Researcher: The target is a thioredoxin-like protein from Plasmodiidae.

Target sequence: MKRTDDKIYVDINNEEEYKNLFDDKNDILYIIDIYTRWCGPCIFTFEMINKIYKNNLIFSENVKLFSICAQTVSSLKNYDNNCKPFYIILKNGEIIQQIQGCNIPLIFSFIDEHLMNKKIN

Starting minibinder sequence: SEELDRKIEEILSAREKEVLEKLKNPKLTPKIRSILEIMKEYYRNIMEAMRLYREKKIDSKMLYPLLYNFFVPELIKKIKEYKEEVAAN

In silico complex, binder last:
């Protein structure tokens, strides 16, 4: 994970916090890293996102990054992806995409589309 | 041009196929297997970025950093690591 000074994502620690993400209707794009307990979070994708969108105010106001252990959520507790990352792209309570593995260009395409729509609107 | 981009993607696909063939060897050391797995992911990410660019889902301002600030240099470094590890064994 991490830059020396800043943490770029929010740890979600329980099922209630996870479910609360789905209640948010704030038009902010949520990217959720779902990891297994025995593998830990994969922070590489978030570090690269941070490098590309560093100091981008539209990004910082419109995209949030989260990480959660699958085993803390009942619907996800049996999930095992052989320690490969799994991402949920969420907005306004709707899952836009589920991405298995480190498909960074696809994740970025959703970020870029979201940010372009915010500029227009 | 689109023809040059298509030829580049064909070369990358051939290189990925070579890595996949190498991964079929059951006698690979864990370290060599790990290096090859990483090379595979880098080839796939480069090709995915190029495909998304061709499909207009990302533009050059996103494509360039993905390729030249990260994936291409990291792939070159991993290829060098592979060659050094093979030579050491």
């Amino acid at each position: 994970m991490k830059r020396t000074d800043d943490k770029i994502y929010v740890d979600i620690n329980n099922e209630e916090e996870y479910k609360n993400l789905f209640d948010d209707k704030n038009d902010i794009l949520y990217i959720i890293d779902i990891y297994t307990r025995w593998c830990g979070p994969c922070i590489f994708t978030f570090e690269m996102i941070n490098k590309i969108y560093k100091n981008n105010l539209i990004f910082s106001e419109n995209v949030k990054l989260f990480s959660i252990c699958a085993q803390t959520v009942s619907s996800l507790k049996n999930y095992d992806n052989n320690c490969k990352p799994f991402y949920i792209i969420l907005k306004n309570g709707e899952i836009i995409q589920q991405i298995q593995g480190c498909n960074i260009p696809l994740i970025f395409s959703f970020i870029d589309e979201h940010l372009m729509n915010k500029k227009i609107n | 041009s689109e023809e040059l981009d298509r030829k580049i993607e064909e070369i990358l696909s051939a290189r990925e196929k070579e890595v996949l063939e190498k991964l079929k060897n059951p006698k690979l050391t864990p370290k060599i297997r790990s290096i090859l797995e990483i090379m595979k992911e880098y080839y796939r990410n480069i090709m995915e970025a190029m495909r998304l660019y061709r499909e207009k889902k990302i533009d050059s301002k996103m494509l360039y950093p993905l390729l030249y600030n990260f994936f291409v240099p990291e792939l070159i470094k991993k290829i060098k690591e592979y060659k050094e590890e093979v030579a050491a064994n």

Modeller: The structures and outcomes here are computed predictions, plausible but unverified by measurement.

Researcher: Binder N45, on helix 2, hydrogen-bonds to the backbone of target C102 and I104 and touches P105. Binder F70, on helix 3, rests against target F44 and M48. Does binding survive N45A with F70T intact?

Modeller: No, it is predicted to weaken, and no reliable bound arrangement emerges. Alanine cannot make asparagine's side-chain hydrogen bonds, a plausible cost, though both substitutions could contribute. The starting design remains our baseline.

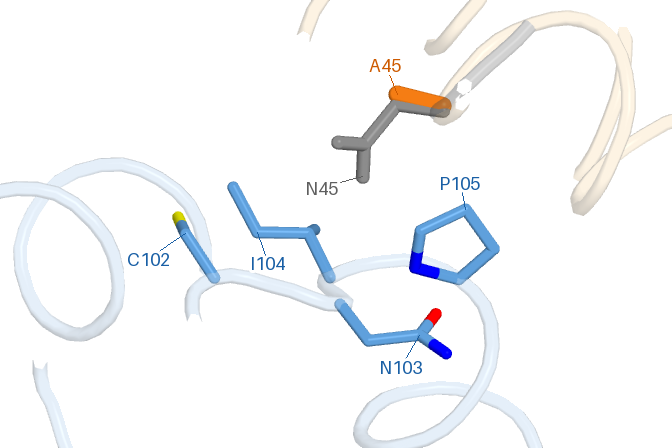
N45A overlaid on the earlier pose near target C102, I104 and P105, with the old side chain gray, the new one orange and target residues blue. Only one of the repeated predictions is pictured each time, with dashes for its possible hydrogen bonds; a bond that most other predictions lack is treated as absent in the text.

Researcher: Binder M62, on helix 3, lies against target F108 and D112. Is M62K, paired with N45S at the hydrogen-bonding position, something I'd regret ordering?

Modeller: Probably; predicted binding gets worse, and the binder's placement is uncertain. Serine may be too short to reach the target backbone, while lysine brings a charge beside an aromatic ring.

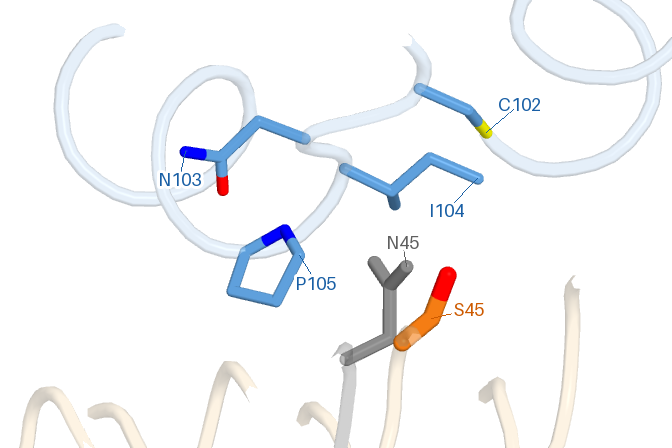
N45S beside target C102, N103, I104 and P105.

Researcher: Binder L66 touches target P105 and F108. Suppose L66P were present, with F70Y facing target F44 and M48. Would this become a poorer binder?

Modeller: Yes, a poorer one in the prediction, with no dependable pose. Proline lacks a backbone amide hydrogen and may distort helix 3, though its effect cannot be separated from the tyrosine's.

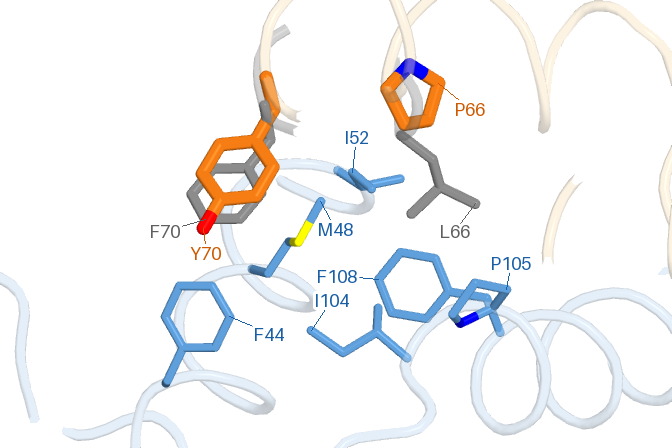
L66P and F70Y overlaid on the earlier pose, near target F44, M48, P105 and F108.

Researcher: Binder P65 has no steady target contact, unlike F70. Would one anticipate the P65I and F70T variant to bind less well than the baseline?

Modeller: No; one would anticipate better binding, and this becomes the baseline. Binder I65 meets target I52, while T70 touches target K51 and I52 in place of F44 and M48. Replacing proline may steady helix 3 while adding a hydrophobic contact, but neither substitution appears alone.

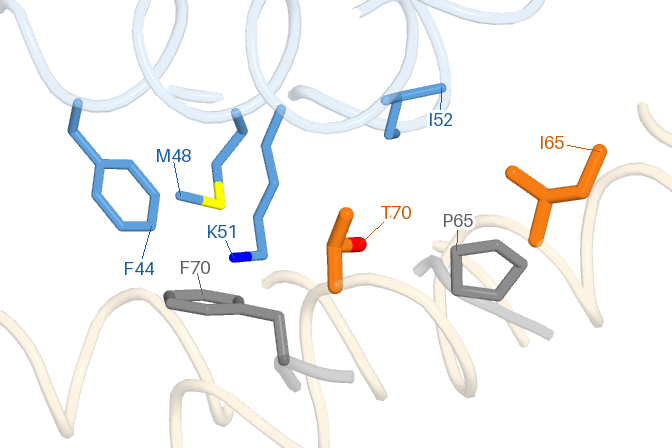
P65I and F70T beside target F44, M48, K51 and I52.

Researcher: Binder I65 now sits against target I52. What happens to affinity when I65Y is introduced?

Modeller: Predicted affinity falls, and the binder has no convincing placement. The larger ring probably fits poorly where isoleucine sits.

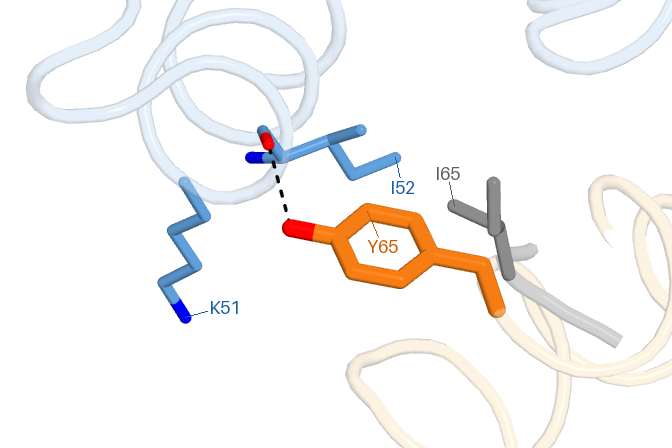
I65Y beside target K51 and I52.

Researcher: On binder helix 2, E41 touches target F44, and Y42 touches target F44 and M48. If we introduce E41T and Y42L, should we expect improvement?

Modeller: Yes, a large improvement is expected, and both join the baseline. Both new residues contact target F44, and T41 also reaches target C102, while binder T70 loses target K51. Smaller, uncharged side chains may suit this nonpolar patch, though the credit belongs to the pair.

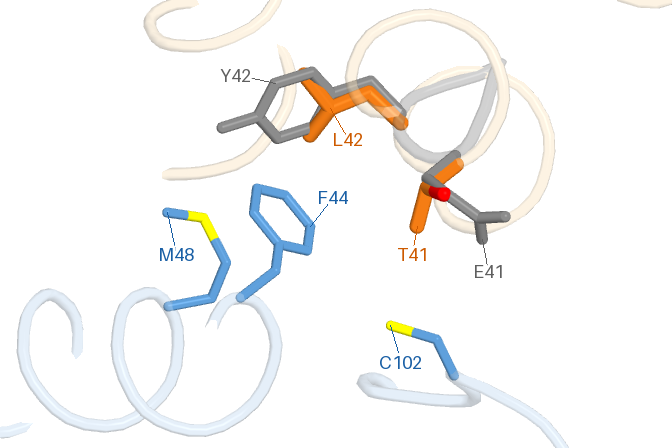
E41T and Y42L beside target F44, M48 and C102.

Researcher: On the same helix, binder I38 touches target F44, and binder L52 touches target P105 and L106. Does binding survive I38V with L52F?

Modeller: No, modelled binding weakens sharply. Both positions keep their partners, so the contacts don't explain the loss. A poorer fit by the shorter valine or bulkier phenylalanine is only a guess.

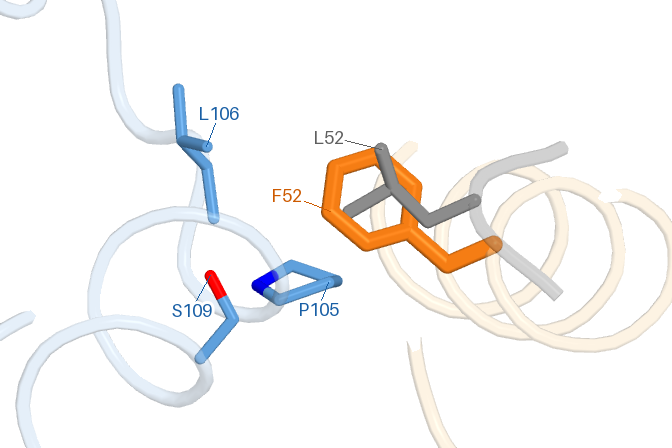
L52F beside target P105, L106 and S109.

Researcher: Binder E74, on helix 3, leans on target M48 and forms a salt bridge with K51. Would I regret ordering E74D?

Modeller: Probably; computed binding gets worse. D74 keeps the salt bridge but loses target M48, while binder T70 regains target K51. Aspartate is one methylene shorter, suggesting that reach matters here even when charge is preserved.

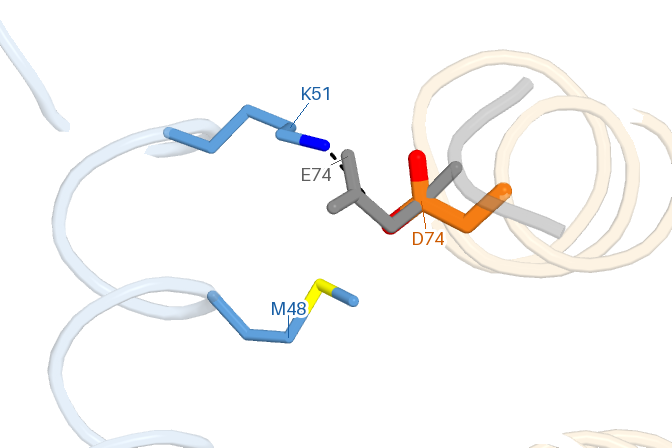
E74D beside target M48 and K51.

Researcher: Binder loop residue K57 only grazes target S109. Suppose K57Q were present, with L52F at the contact with target P105 and L106. Would the binder be poorer?

Modeller: Yes, far poorer by prediction, with no trustworthy pose. Both designs containing L52F fare badly, which casts suspicion on the ring without isolating it.

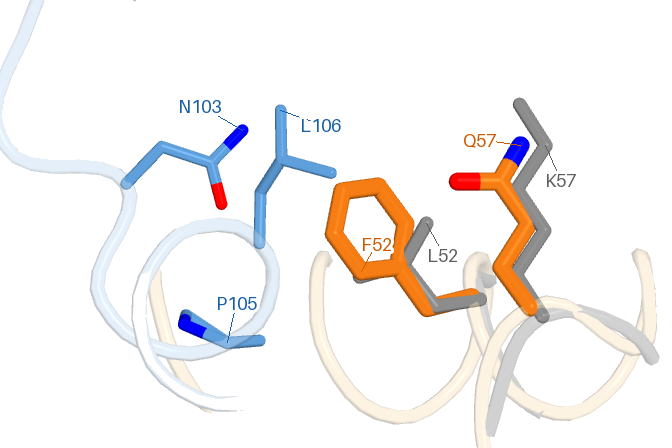
L52F and K57Q overlaid on the earlier pose, near target N103, P105 and L106.

Researcher: Binder I38 meets target F44, and binder L66 spans target P105 and F108. Would one anticipate weaker binding from I38L with L66V?

Modeller: Yes, much weaker binding is anticipated. L38 keeps its partner, but V66 loses target P105, and binder M62 loses target F108. Valine is shorter and less suited to helices, so it may loosen this hydrophobic cluster, although I38L could contribute.

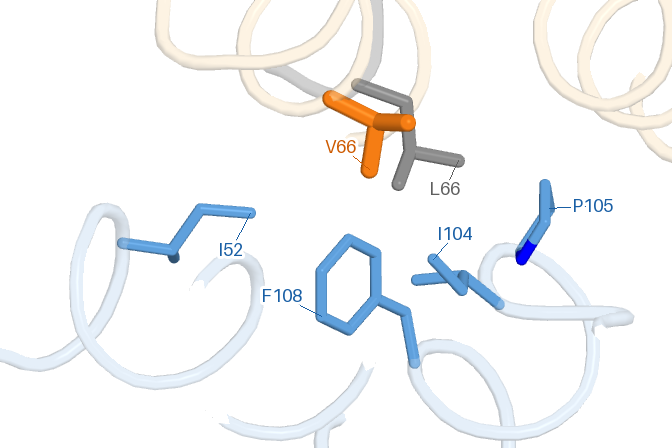
L66V beside target I52, I104, P105 and F108.

Researcher: Binder N45 still bonds to the target backbone and lies against I104 and P105, while binder K57 skims target S109. What happens to affinity with N45I and K57L?

Modeller: Predicted affinity falls steeply, and the complex is poorly defined. Isoleucine's side chain cannot hydrogen-bond, so it would probably leave polar groups on the target backbone unsatisfied. The part played by K57L is unknown.

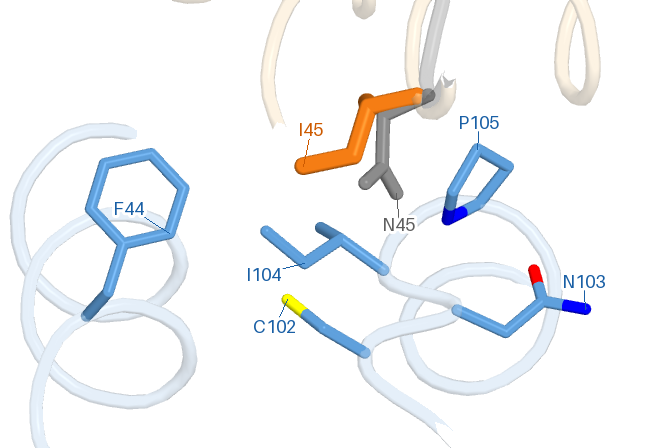
N45I overlaid on the earlier pose, near target C102, I104 and P105.

Researcher: Binder I65 still contacts target I52. If we introduce I65Y now that T41 and L42 are present, should we expect improvement?

Modeller: No, expect a large decline, again without a reliable pose. Tyrosine is unfavorable in both backgrounds, consistent with a local problem of fit.

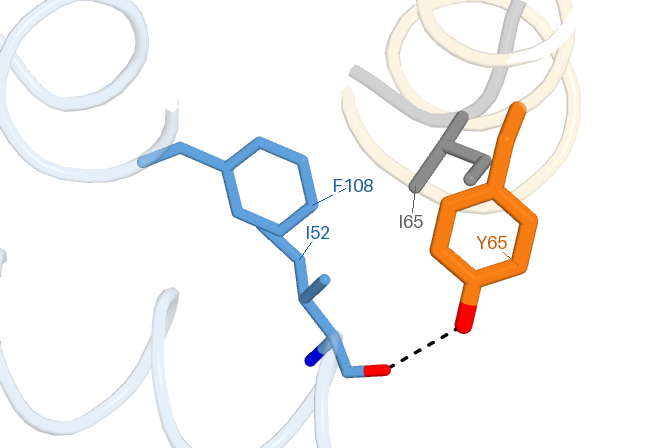
I65Y beside target I52 and F108.

Researcher: Binder T70 now touches target M48 and shares target I52 with binder I65. Does binding survive I65Y combined with T70W?

Modeller: No, it is predicted to weaken greatly, and no clear binding arrangement appears. Two large rings may crowd this face of helix 3, but I65Y alone is already very costly, so this says little about tryptophan.

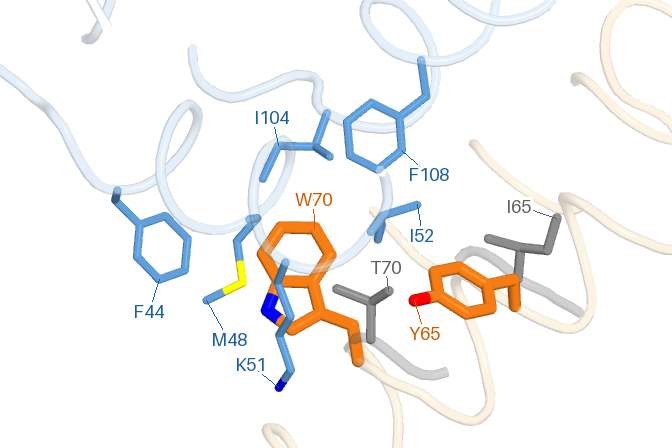
I65Y and T70W near target F44, M48, I52 and F108.

Researcher: Would I regret ordering I65M with E74Q, which alter the contact with target I52 and those with target M48 and K51?

Modeller: Probably; predicted binding gets much worse, leaving the new contacts uncertain. Glutamine gives up the charge needed for the salt bridge, and flexible methionine may pack less snugly than isoleucine. Either could matter.

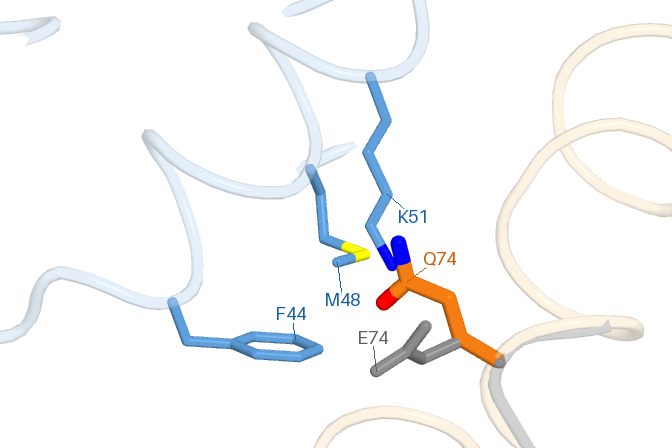
E74Q overlaid on the earlier pose, near target F44, M48 and K51.

Researcher: Binder D59, in the loop before helix 3, makes no lasting target contact. Suppose D59R were present. Would this become a poorer binder?

Modeller: No, a far better one is predicted, and it becomes the baseline. Binder R59 forms a salt bridge and a backbone hydrogen bond with target D112, lies against M116 and N121, and hydrogen-bonds to the backbone of I120. A long, positive side chain plausibly suits the acidic D112 and reaches surface that aspartate cannot. Elsewhere, binder M62 gains target F59, binder I65 shifts from target I52 to N56, and binder L52 loses target L106.

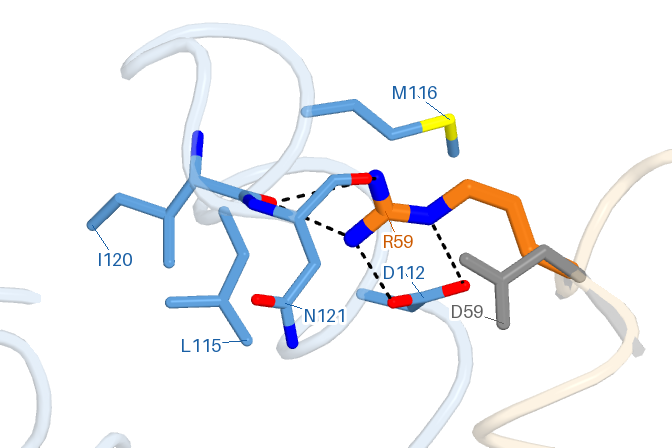
D59R, with the old binder overlaid on the new pose, near target D112, M116, I120 and N121.

Researcher: Binder M62 now touches target F59, F108 and D112, and binder I65 touches target N56. Would one anticipate the M62K and I65M variant to bind less well?

Modeller: Yes, far weaker binding is anticipated. K62 loses target F59 and forms a salt bridge with target D112, while binder R59 loses both its bonds to that aspartate. M65 moves to target F108, and binder I58 loses target S109, although binder N45 and T70 pick up contacts. Lysine may be competing with arginine for the same partner, but I65M could share the blame.

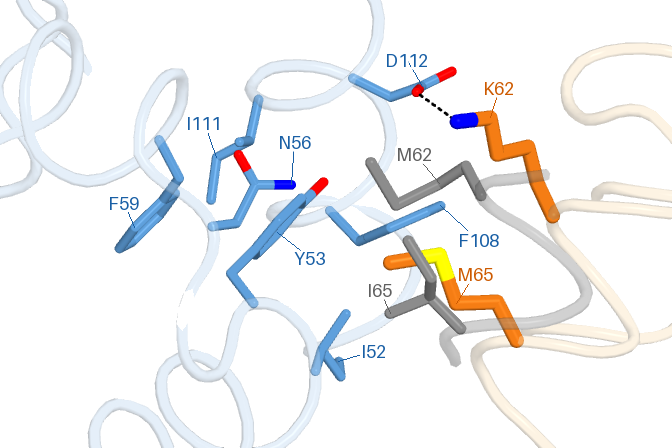
M62K and I65M near target N56, F59, F108 and D112.

Researcher: Binder V19, on helix 1, has no steady target contact. What happens to affinity when V19A accompanies M62I, at the site facing target F59, F108 and D112?

Modeller: Predicted affinity holds about steady, and the baseline stays. A19 remains out of contact, I62 keeps target F59 and D112 but loses F108, and binder R59 adds packing against D112. Another nonpolar residue seems acceptable at position 62, perhaps because it doesn't compete with the arginine.

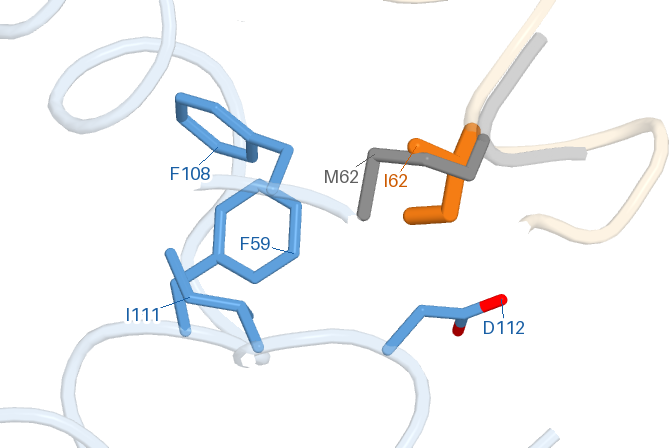
M62I beside target F59, F108, I111 and D112.

Researcher: Binder T41 touches target F44 and C102, and binder I65 touches target N56. If we introduce T41Y and I65L, should we expect improvement?

Modeller: No, expect no meaningful change, so neither is kept. Y41 retains both partners and adds target P41, while L65 switches to target F59. Position 41 apparently has room for a ring, but an added contact need not improve a design.

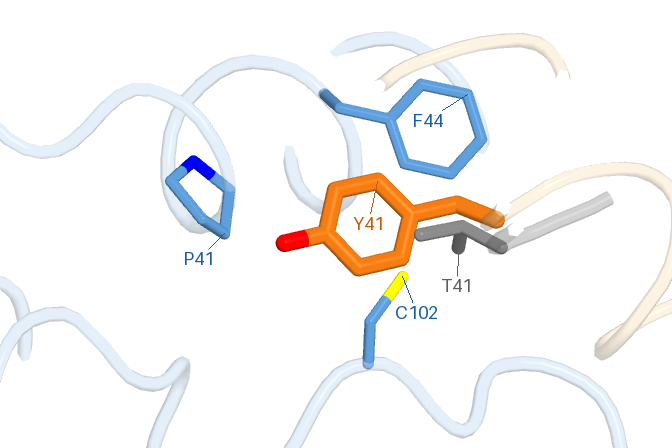
T41Y beside target P41, F44 and C102.

Researcher: Binder N45 bonds to the backbone of target C102 and I104 and touches P105. Does binding survive N45Y, together with I65L at the contact with target N56?

Modeller: No, it is predicted to weaken severely. Y45 touches target I104 and P105 but hydrogen-bonds only to C102, and L65 just brushes target I52. Binder I38 and T41 lose their target contacts, though binder L52 gains target S109 and M62 gains target Y53. Since I65L is tolerated alongside T41Y, the likelier cause is the bulky Y45 pushing part of helix 2 away.

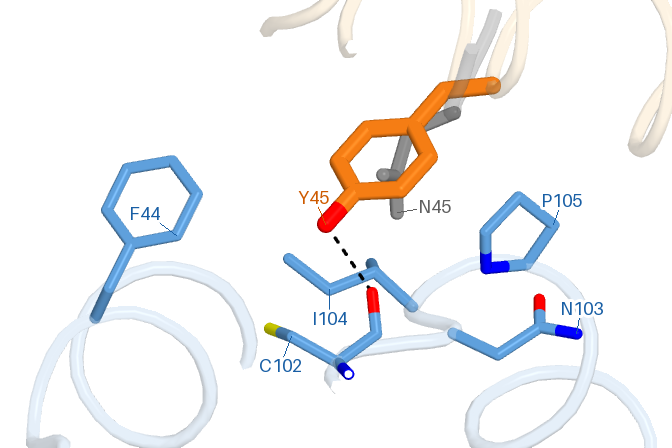
N45Y beside target F44, C102, I104 and P105.

Researcher: Which design ranks best overall?

Modeller: The one carrying E41T, Y42L, D59R, P65I and F70T. It is predicted to bind far better than the start, with a confidently modelled interface.

Final sequence: SEELDRKIEEILSAREKEVLEKLKNPKLTPKIRSILEIMKTLYRNIMEAMRLYREKKIRSKMLYILLYNTFVPELIKKIKEYKEEVAAN

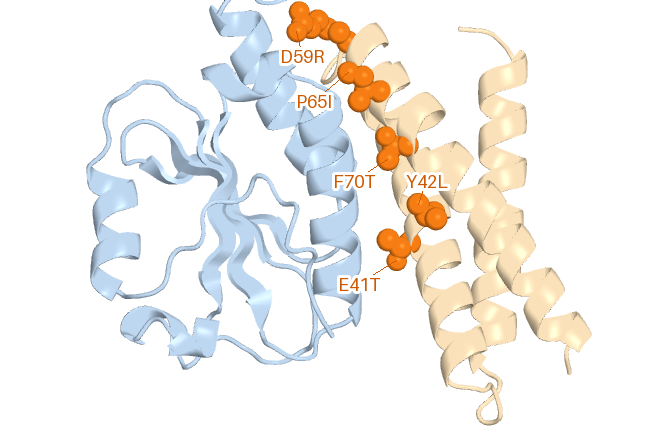
The whole final complex, with the target pale blue, the binder pale orange and side chains that differ from the start as orange spheres.

Researcher: What does this target want from a binder?

Modeller: On binder helix 2, the predictions favor asparagine at 45, a compact polar residue that bonds to the backbone of target C102 and I104. Around it, binder I38, T41 and L42 cover target F44 with uncharged side chains, binder A49 and L52 cover target P105, and binder E48 hydrogen-bonds to target N103. In the binder loop, they favor I58 against target S109 and arginine at 59 for target D112, the clearest gain from a single substitution.

On helix 3, they favor mostly nonpolar packing: methionine or isoleucine at 62, isoleucine or leucine at 65, and leucine at 66 against target P105 and F108. Binder T70, F71 and E74 gather around target M48, with glutamate preferred to the shorter aspartate.

They disfavor tyrosine at 65. On the less direct evidence of paired substitutions, they also disfavor replacing N45, proline in helix 3, phenylalanine at 52, valine at 66, and a lysine at 62 that may compete for the arginine's partner.